# Reshaping a minibinder for a UPF0033 domain

The target is a UPF0033 domain-containing protein.

Target sequence: MAERQKIDARGAFCPGPLMELIAALKLASIGDEVDVWSSDKGSASDIPAWCAKVGHSVVETSEHDGYWSVVVRKAK

Starting binder: SIDEALRIIRRFFEKLYRRLSSGSIDDDVRLLRRAMRENDELRELFSDVADIQYDRYVKKSGNPELKRLFLYMMERR

Predicted structure:
């Protein structure tokens, strides 16, 4: 089941947003999606890089006014 | 627990971010190293991000103890 959890990590320092994502994915089921919001540009690029390294899918990324959204699907 | 590991890593990086241009993080690095020996979840979590964070934190800080920590964690994969 693909439920999309939202993590508002705006205001967190890098790698705070990535760490929140990692924790959420450890509790998630395969196929679950997590939408992480970050106002740190470094975090917005680190999340896809980490996902590629460990094998999770980046479903989409969006740039908004003052923050980025990265949606990750747990693949393993 | 992973929640505890997250708190430790977040606090470490928050302190590191505030002190990036100073050499006063040696004690924080030492404490993190010790904690990672005692907490497998913390060690695994930090290792997952180490090579992604190397350029951002290690090169900017110039701290040799931080560099040794990151290189160690990247090698343990």
């Amino acid at each position: 089941m693909a439920e999309r959890q939202k993590i508002d990590a705006r205001g967190a320092f890098c790698p705070g947003p990535l760490m929140e994502l990692i924790a959420a994915l450890k509790l998630a089921s395969i196929g679950d999606e997590v939408d992480v919001w970050s106002s740190d540009k470094g975090s917005a690029s680190d999340i896809p890089a980490w996902c590629a390294k460990v094998g999770h899918s980046v479903v989409e990324t969006s740039e908004h006014d003052g923050y980025w959204s990265v949606v990750v699907r747990k693949a393993k | 627990s992973i929640d505890e590991a997250l708190r430790i890593i977040r606090r470490f990086f928050e302190k590191l971010y505030r002190r990036l241009s100073s050499g006063s993080i040696d004690d924080d690095v030492r404490l993190l190293r010790r904690a990672m020996r005692e907490n497998d979840e913390l060690r695994e979590l930090f290792s997952d991000v180490a090579d992604i964070q190397y350029d951002r934190y290690v090169k900017k800080s110039g701290n040799p103890e931080l560099k040794r920590l990151f290189l160690y964690m990247m090698e343990r994969r």

Every structure and outcome here is computed, so the comparisons reflect predicted interfaces rather than measured affinities.

## The binder's first and third helices

The first mutant combines L6I, Y17R and E41A. In the binder's first helix, L6 rests against target M19 and A23, while Y17 has no lasting partner; nor does E41 in the third helix. Would these replacements make predicted binding worse or better?

Better, and this mutant becomes the reference, the design on which further replacements are made. I6 meets target M19 and E20, and A41 stays out of contact. R17 lies against target F13 and hydrogen-bonds to the backbone of target C14. Arginine's reach and hydrogen-bond donors plausibly help, though the three replacements share the credit.

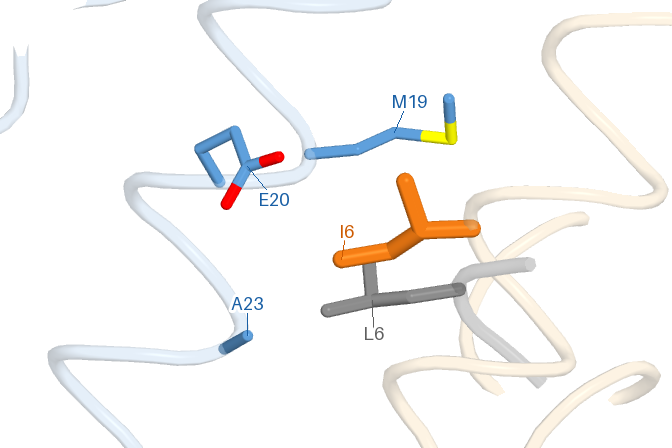
L6I beside target M19, E20 and A23, with the old side chain gray, the new one orange and target residues blue. These views use one predicted model apiece and draw its polar contacts as dashes; the discussion ignores those that don't recur across predictions.

Next come D48L, D51E and Q53V in the third helix. D48 grazes target I22, K26 and W50, D51 forms a salt bridge with target K53, and Q53 touches target P15 and hydrogen-bonds to target D46. Is this mutant predicted to bind more strongly?

No, more weakly, so the reference stands. L48 reaches target I22 and V53 keeps target P15, but E51 loses target K53, and binder Y57 loses its hydrogen bond to target C14. Keeping the negative charge at position 51 is apparently no guarantee of keeping the bridge.

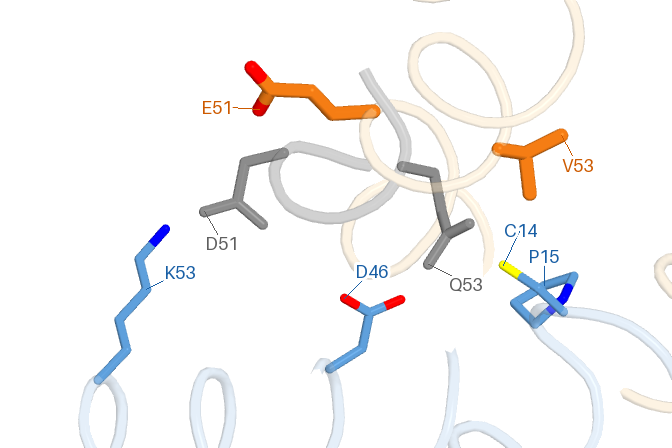
Q53V and D51E with target C14, P15, D46 and K53.

Binder V49 sits against target P15 and L18, and D51 pairs with target K53. Which way does predicted affinity move with V49H and D51N?

Sharply downward, and the binder can no longer be placed reliably. A bulky, polar histidine probably suits this nonpolar patch poorly, while asparagine gives up the charge that attracts the lysine.

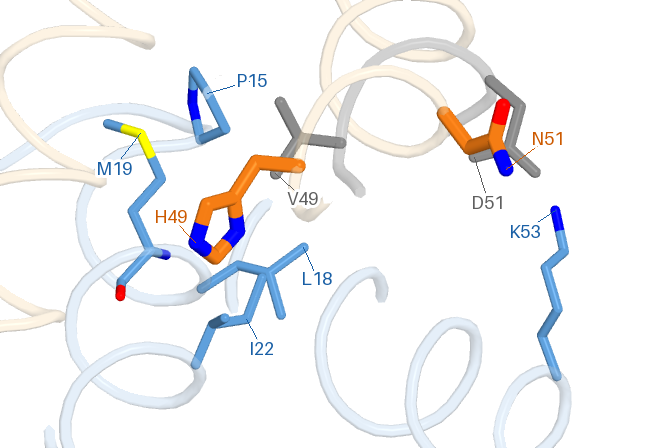
V49H and D51N laid onto the reference pose, near target P15, L18, M19, I22 and K53.

Another mutant carries I9S, R17E and E44A. I9 contacts target M19, R17 engages target F13 and C14, and E44 only brushes target K26. Does modelled binding rise?

No, it falls steeply, leaving no trustworthy structure. Serine offers the methionine little nonpolar surface, and glutamate cannot donate arginine's hydrogen bond, so either could be responsible.

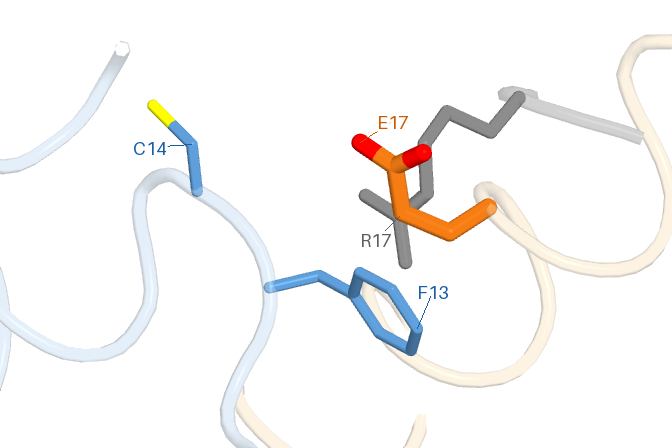
R17E beside target F13 and C14.

Binder I6 lies against target M19 and E20, and D51 bridges to target K53. Might I6T with D51N make a weaker binder in the prediction?

Yes, a weaker one. T6 retains target M19 but loses target E20, and N51 still touches target K53 without a salt bridge. The cost may come from the smaller side chain, the missing charge or both. Since D51N allows a defined complex here, V49H looks like the likelier cause of the earlier collapse.

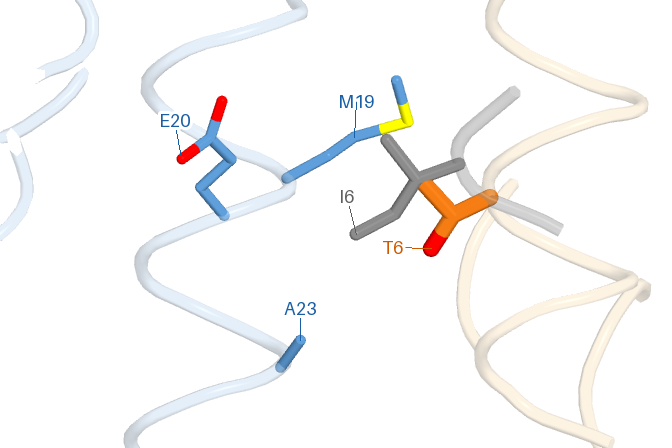
I6T with target M19, E20 and A23.

## Around the target's C14 loop and M19 helix

Binder I9 touches target M19, R17 holds the target loop at F13 and C14, and R56 leans on target C14 while forming a salt bridge with target D46. Would I9N, R17I and R56N together be expected to worsen binding or improve it?

Worsen it greatly, with no dependable placement of the binder. Plausibly, losing both arginines removes polar anchors around the loop, while N9 puts an amide against a greasy methionine.

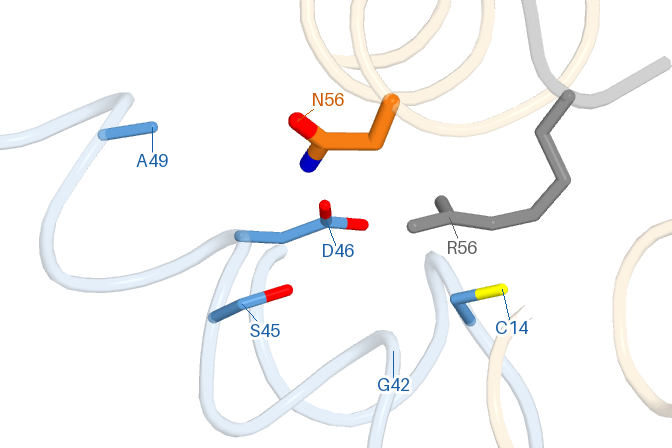
R56N laid onto the reference pose, among target C14, G42, S45, D46 and A49.

In the third helix, L45 covers target M19 and I22, and Y57 touches target C14 and hydrogen-bonds to its backbone. Is the mutant with L45E and Y57V predicted to bind more tightly?

No, far more weakly, and its contacts are too uncertain to read. Burying a carboxylate against nonpolar residues is usually costly, and valine lacks tyrosine's reach and hydroxyl, so both replacements are suspects.

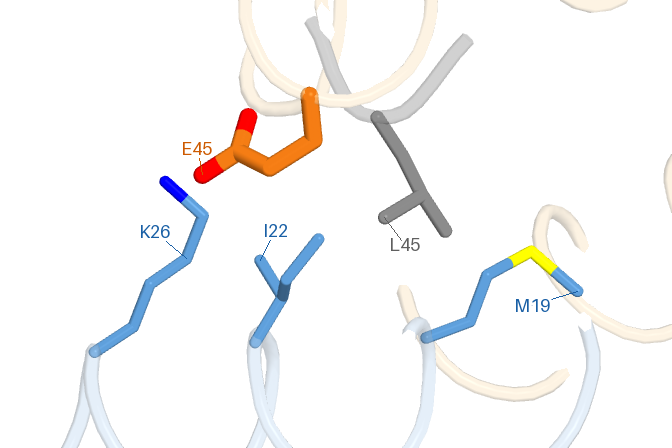
L45E laid onto the reference pose, beside target M19, I22 and K26.

Now consider F13L, L45I and D48E. Binder F13 rests on target P15, L45 meets target M19 and I22, and D48 skims target I22, K26 and W50. In which direction does computed affinity go?

Downward. L13 keeps target P15, I45 trades target I22 for K26, and E48 touches target I22 and hydrogen-bonds to target W50. The first helix also gains contacts, but D51 loses its bridge to target K53 and binder I52 leaves target W50. The new interactions seem not to repay those lost.

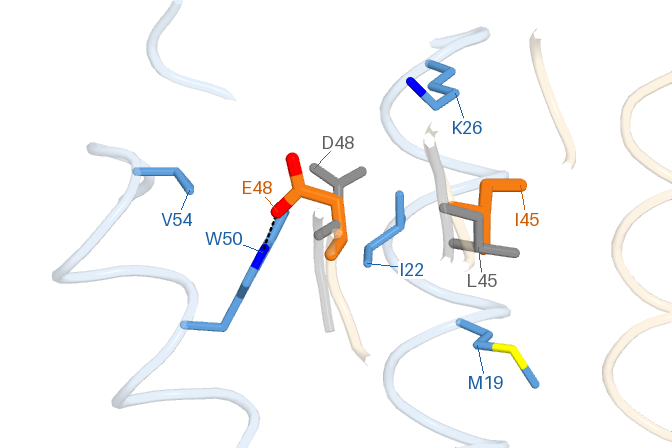
L45I and D48E with target M19, I22, K26, W50 and V54.

The next mutant has R10M, F13I, R56I and R77E. R10 and R56 form salt bridges with target E20 and D46 respectively, binder F13 covers target P15, and R77 lies near the like-charged target K53. Does predicted binding go up?

No, it drops a long way, and no convincing complex emerges. Any relief of repulsion at position 77 is presumably outweighed by giving up the salt bridges and the aromatic ring.

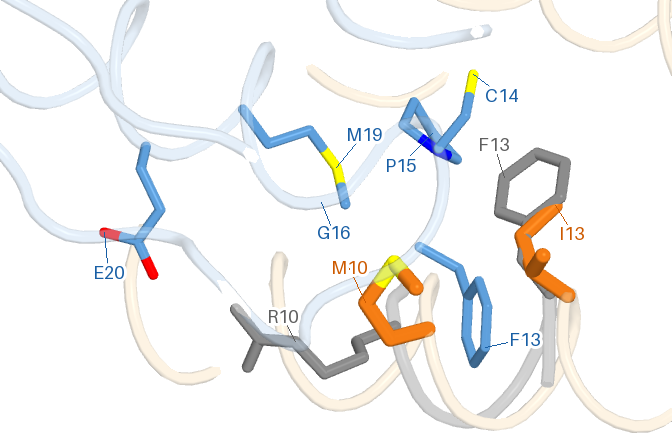
R10M and F13I with target F13, C14, P15, G16, M19 and E20.

## Facing target E20, P15 and D46

Binder D3 has no stable partner, and V49 contacts target P15 and L18. Might D3R with V49I weaken the modelled binding?

It strengthens it, in fact, and this mutant becomes the reference. R3 forms a salt bridge with target E20, while I49 keeps valine's partners and adds target M19. A complementary charge and a slightly larger nonpolar side chain both make chemical sense, though their effects cannot be separated.

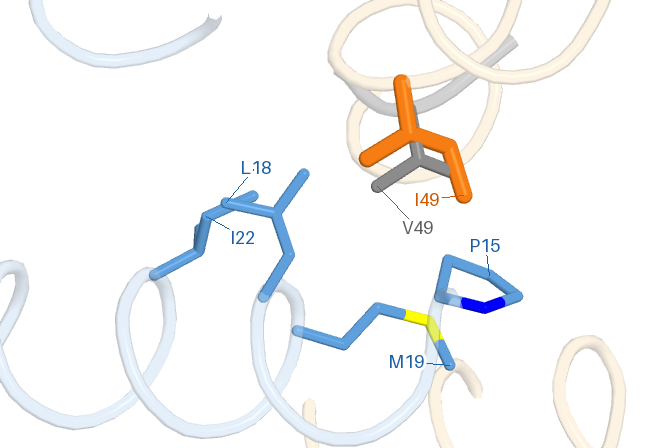
V49I with target P15, L18, M19 and I22.

Binder F13 lies on target P15, whereas I25 in a loop and K67 in the fourth helix make no persistent contact. Would F13H, I25V and K67E leave predicted binding worse or better?

Worse. H13 still meets target P15, but R17 loses its hydrogen bond to target C14, and Y57 no longer nestles against that cysteine. As the only replacement at the interface, F13H is the leading suspect; its more polar ring may support the neighboring contacts less well.

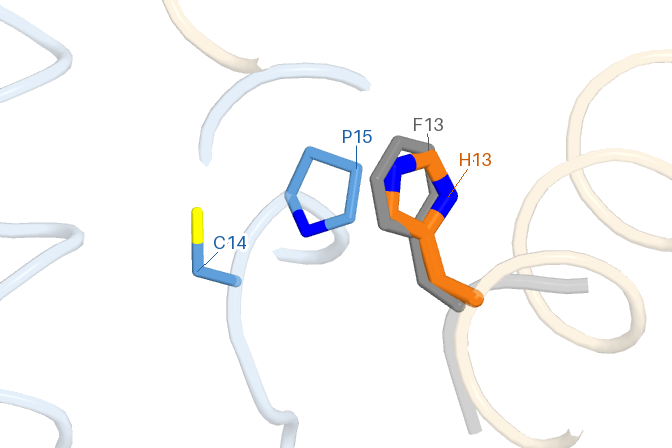
F13H beside target C14 and P15.

Take R3H, L45I, D48F and R56H together. R3 pairs with target E20, L45 covers target M19 and I22, D48 has a backbone hydrogen bond with target K53, and R56 spans target C14, G42 and D46. Is stronger binding predicted?

No, much weaker binding, with the binder's position unresolved. Histidine is shorter than arginine and mostly neutral, so both salt bridges probably suffer, and the added bulk at position 48 may compound the loss.

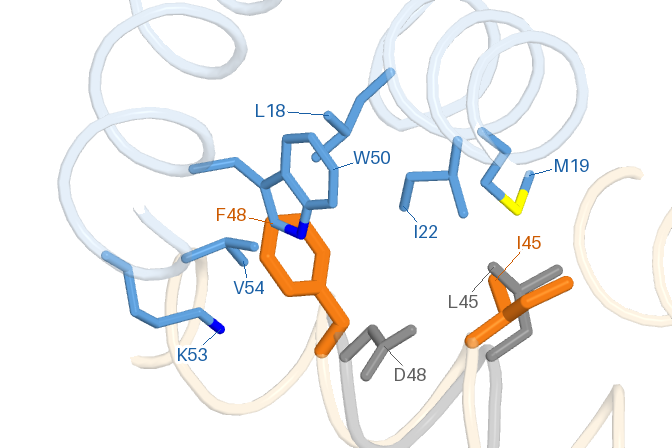
D48F and L45I laid onto the reference pose, near target L18, M19, I22, W50, K53 and V54.

R3Q, R10Y, F13L and R17H all fall in the first helix. In the reference, R3 bridges to target E20, R10 grazes target M19, binder F13 covers target P15, and R17 engages target F13 and C14. Where does predicted affinity move?

Far downward. Y10 contacts target F13, G16 and M19 and hydrogen-bonds to the backbone of target F13, and L13 keeps target P15. However, Q3 has no salt bridge, H17 lets go of the loop, and binder D48, R56 and Y57 each lose an interaction. One well-connected tyrosine apparently cannot offset such widespread losses.

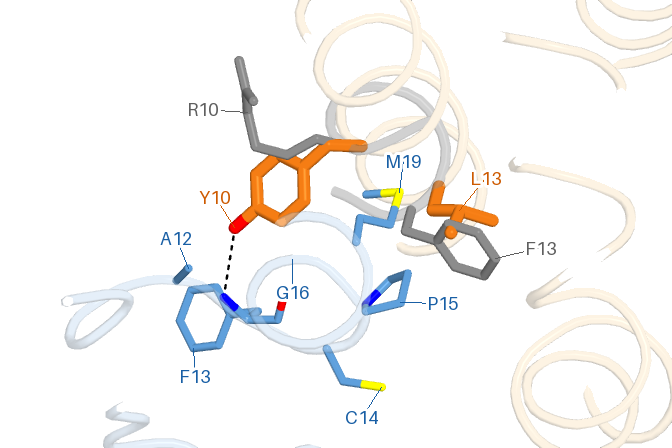
R10Y and F13L with target A12, F13, C14, P15, G16 and M19.

Binder I9 touches target M19, and R56 lies along target C14 and G42 while pairing with target D46. Does computed binding rise after I9T and R56I?

No, it falls heavily. T9 still meets target M19, but I56 hardly reaches target C14 or D46. The lost salt bridge is the most visible explanation and fits the other mutants lacking R56, although threonine's polarity may also matter.

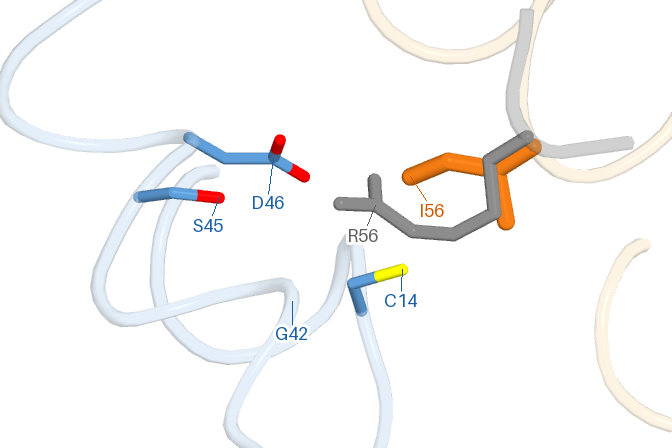
R56I with target C14, G42, S45 and D46.

## From target K26 back to the loop

Consider I2M, R10N, I25V and Q53T. I2 rests against target A23 and K26, R10 brushes target M19, I25 has no regular partner, and Q53 touches target P15 and hydrogen-bonds to target D46. Might this be a weaker binder in the prediction?

No, a stronger one, and it becomes the reference. M2 keeps the same partners, N10 skims target G16 and M19, and V25 stays clear. T53 retains target P15 without the hydrogen bond, which therefore seems dispensable. Binder I52 gains target L18, while I49 loses target M19 and D48 loses its bond to target K53. These mixed shifts do not clearly explain the gain.

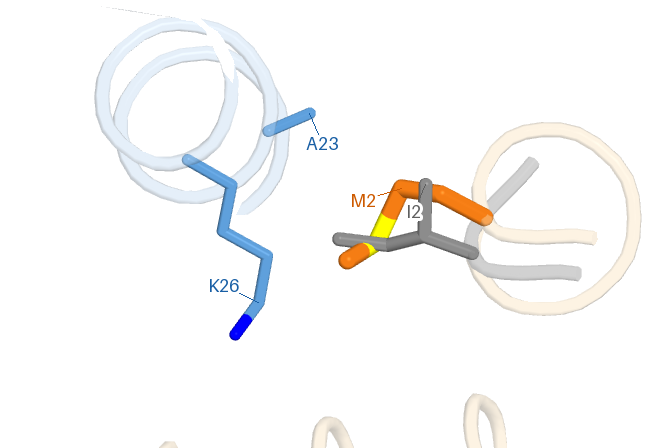
I2M beside target A23 and K26.

Binder F13 still covers target P15, and E75 in the fourth helix has no lasting contact. Would F13H with E75A make expected binding worse or better?

Worse. H13 stays on target P15, but R17 again loses its hydrogen bond to target C14. T53 leaves target P15, I52 shifts from target L18 to P15, and I49 regains target M19. A similar setback with different companion replacements strengthens the case against histidine here.

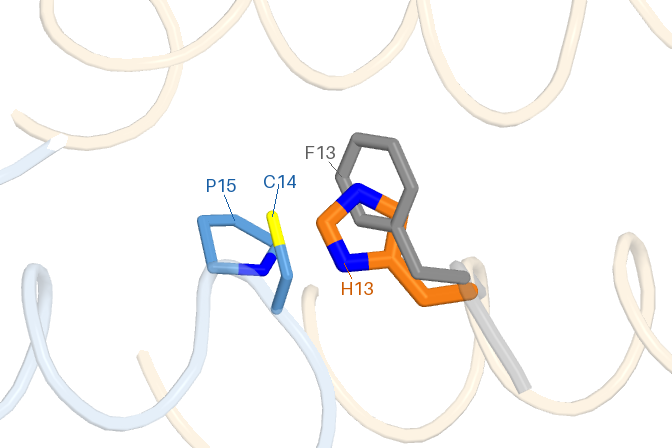
F13H with target C14 and P15.

Another mutant joins R17Y, L45F, D48L and I52R. R17 holds target F13 and C14, L45 meets target M19 and I22, D48 lightly touches target I22, W50 and K53, and I52 contacts target L18 and D46. Is it predicted to bind more strongly?

No, far more weakly, with no reliable arrangement of the two proteins. Crowding at position 45, a charge beside target L18 and the loss of R17 are all possible causes.

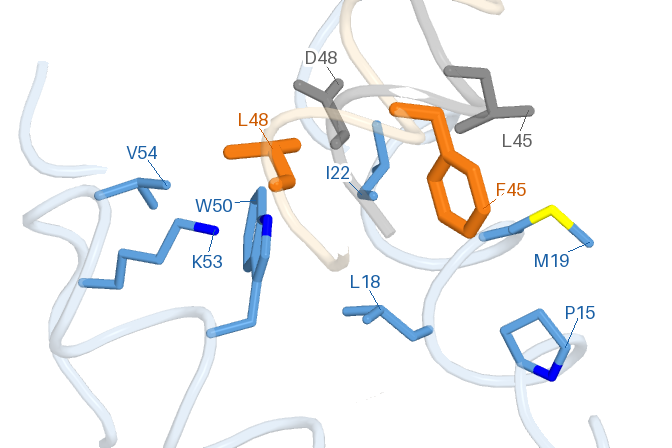
L45F and D48L laid onto the reference pose, near target P15, L18, M19, I22, W50, K53 and V54.

Binder F13 sits on target P15, while R18 in the first helix and L69 in the fourth have no consistent target partner. Which way does modelled affinity move with F13H, R18E and L69F?

Steeply downward. H13 keeps the proline, but R17's hydrogen bond disappears once more, as do the contacts of I52 with target L18 and T53 with target P15. E18 and F69 remain out of contact, so the interface does not explain why this drop is larger.

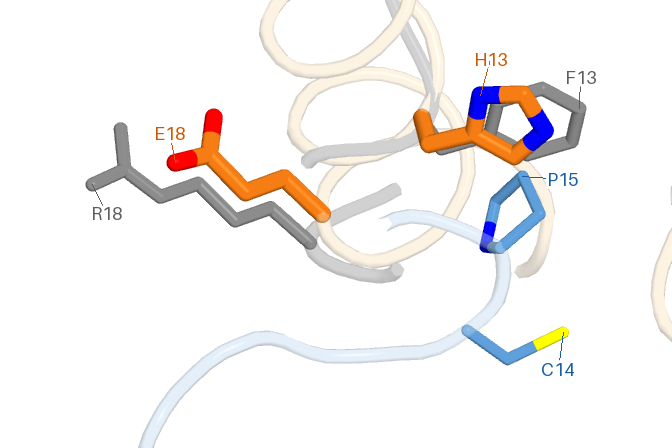
F13H and R18E with target C14 and P15.

## The interface as a whole

The best design carries I2M, D3R, L6I, R10N, Y17R, I25V, E41A, V49I and Q53T. Its interface is confidently modelled, and it is predicted to bind far better than the starting binder.

Final binder: SMREAIRIINRFFEKLRRRLSSGSVDDDVRLLRRAMRENDALRELFSDIADITYDRYVKKSGNPELKRLFLYMMERR

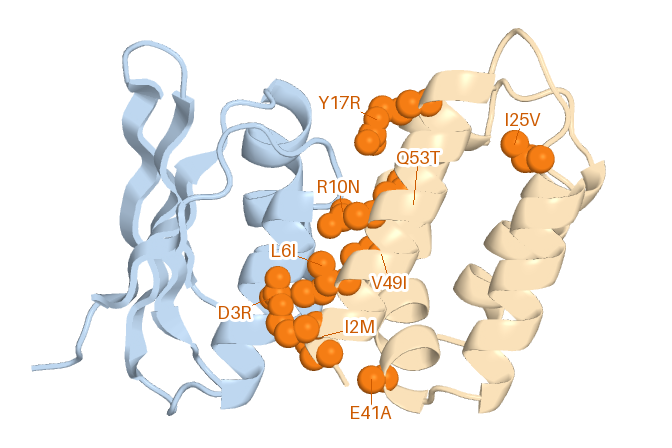
The final complex, with the target pale blue, the binder pale orange and side chains that differ from the start as orange spheres.

The predictions favor a nonpolar center. Binder I6, I9, L45, I49 and I52 cover target P15, L18, M19 and I22 with medium-sized aliphatic side chains, and M2 extends that cover to target A23 and K26. Against target P15, phenylalanine is preferred at binder position 13, and threonine suffices at 53.

Around this center, they favor complementary charges: R3 for target E20, R56 for target D46 and D51 for target K53. They also favor long hydrogen-bond donors, R17 and Y57, that reach the backbone of target C14.

Mutants fare poorly when they put polar or charged side chains at binder positions 6, 9, 45, 49 or 52, or replace binder F13, R17, D51 or R56. Because the replacements come in groups, each preference remains an inference. Overall, the predictions favor keeping the nonpolar center and its polar anchors intact over adding contacts at their expense.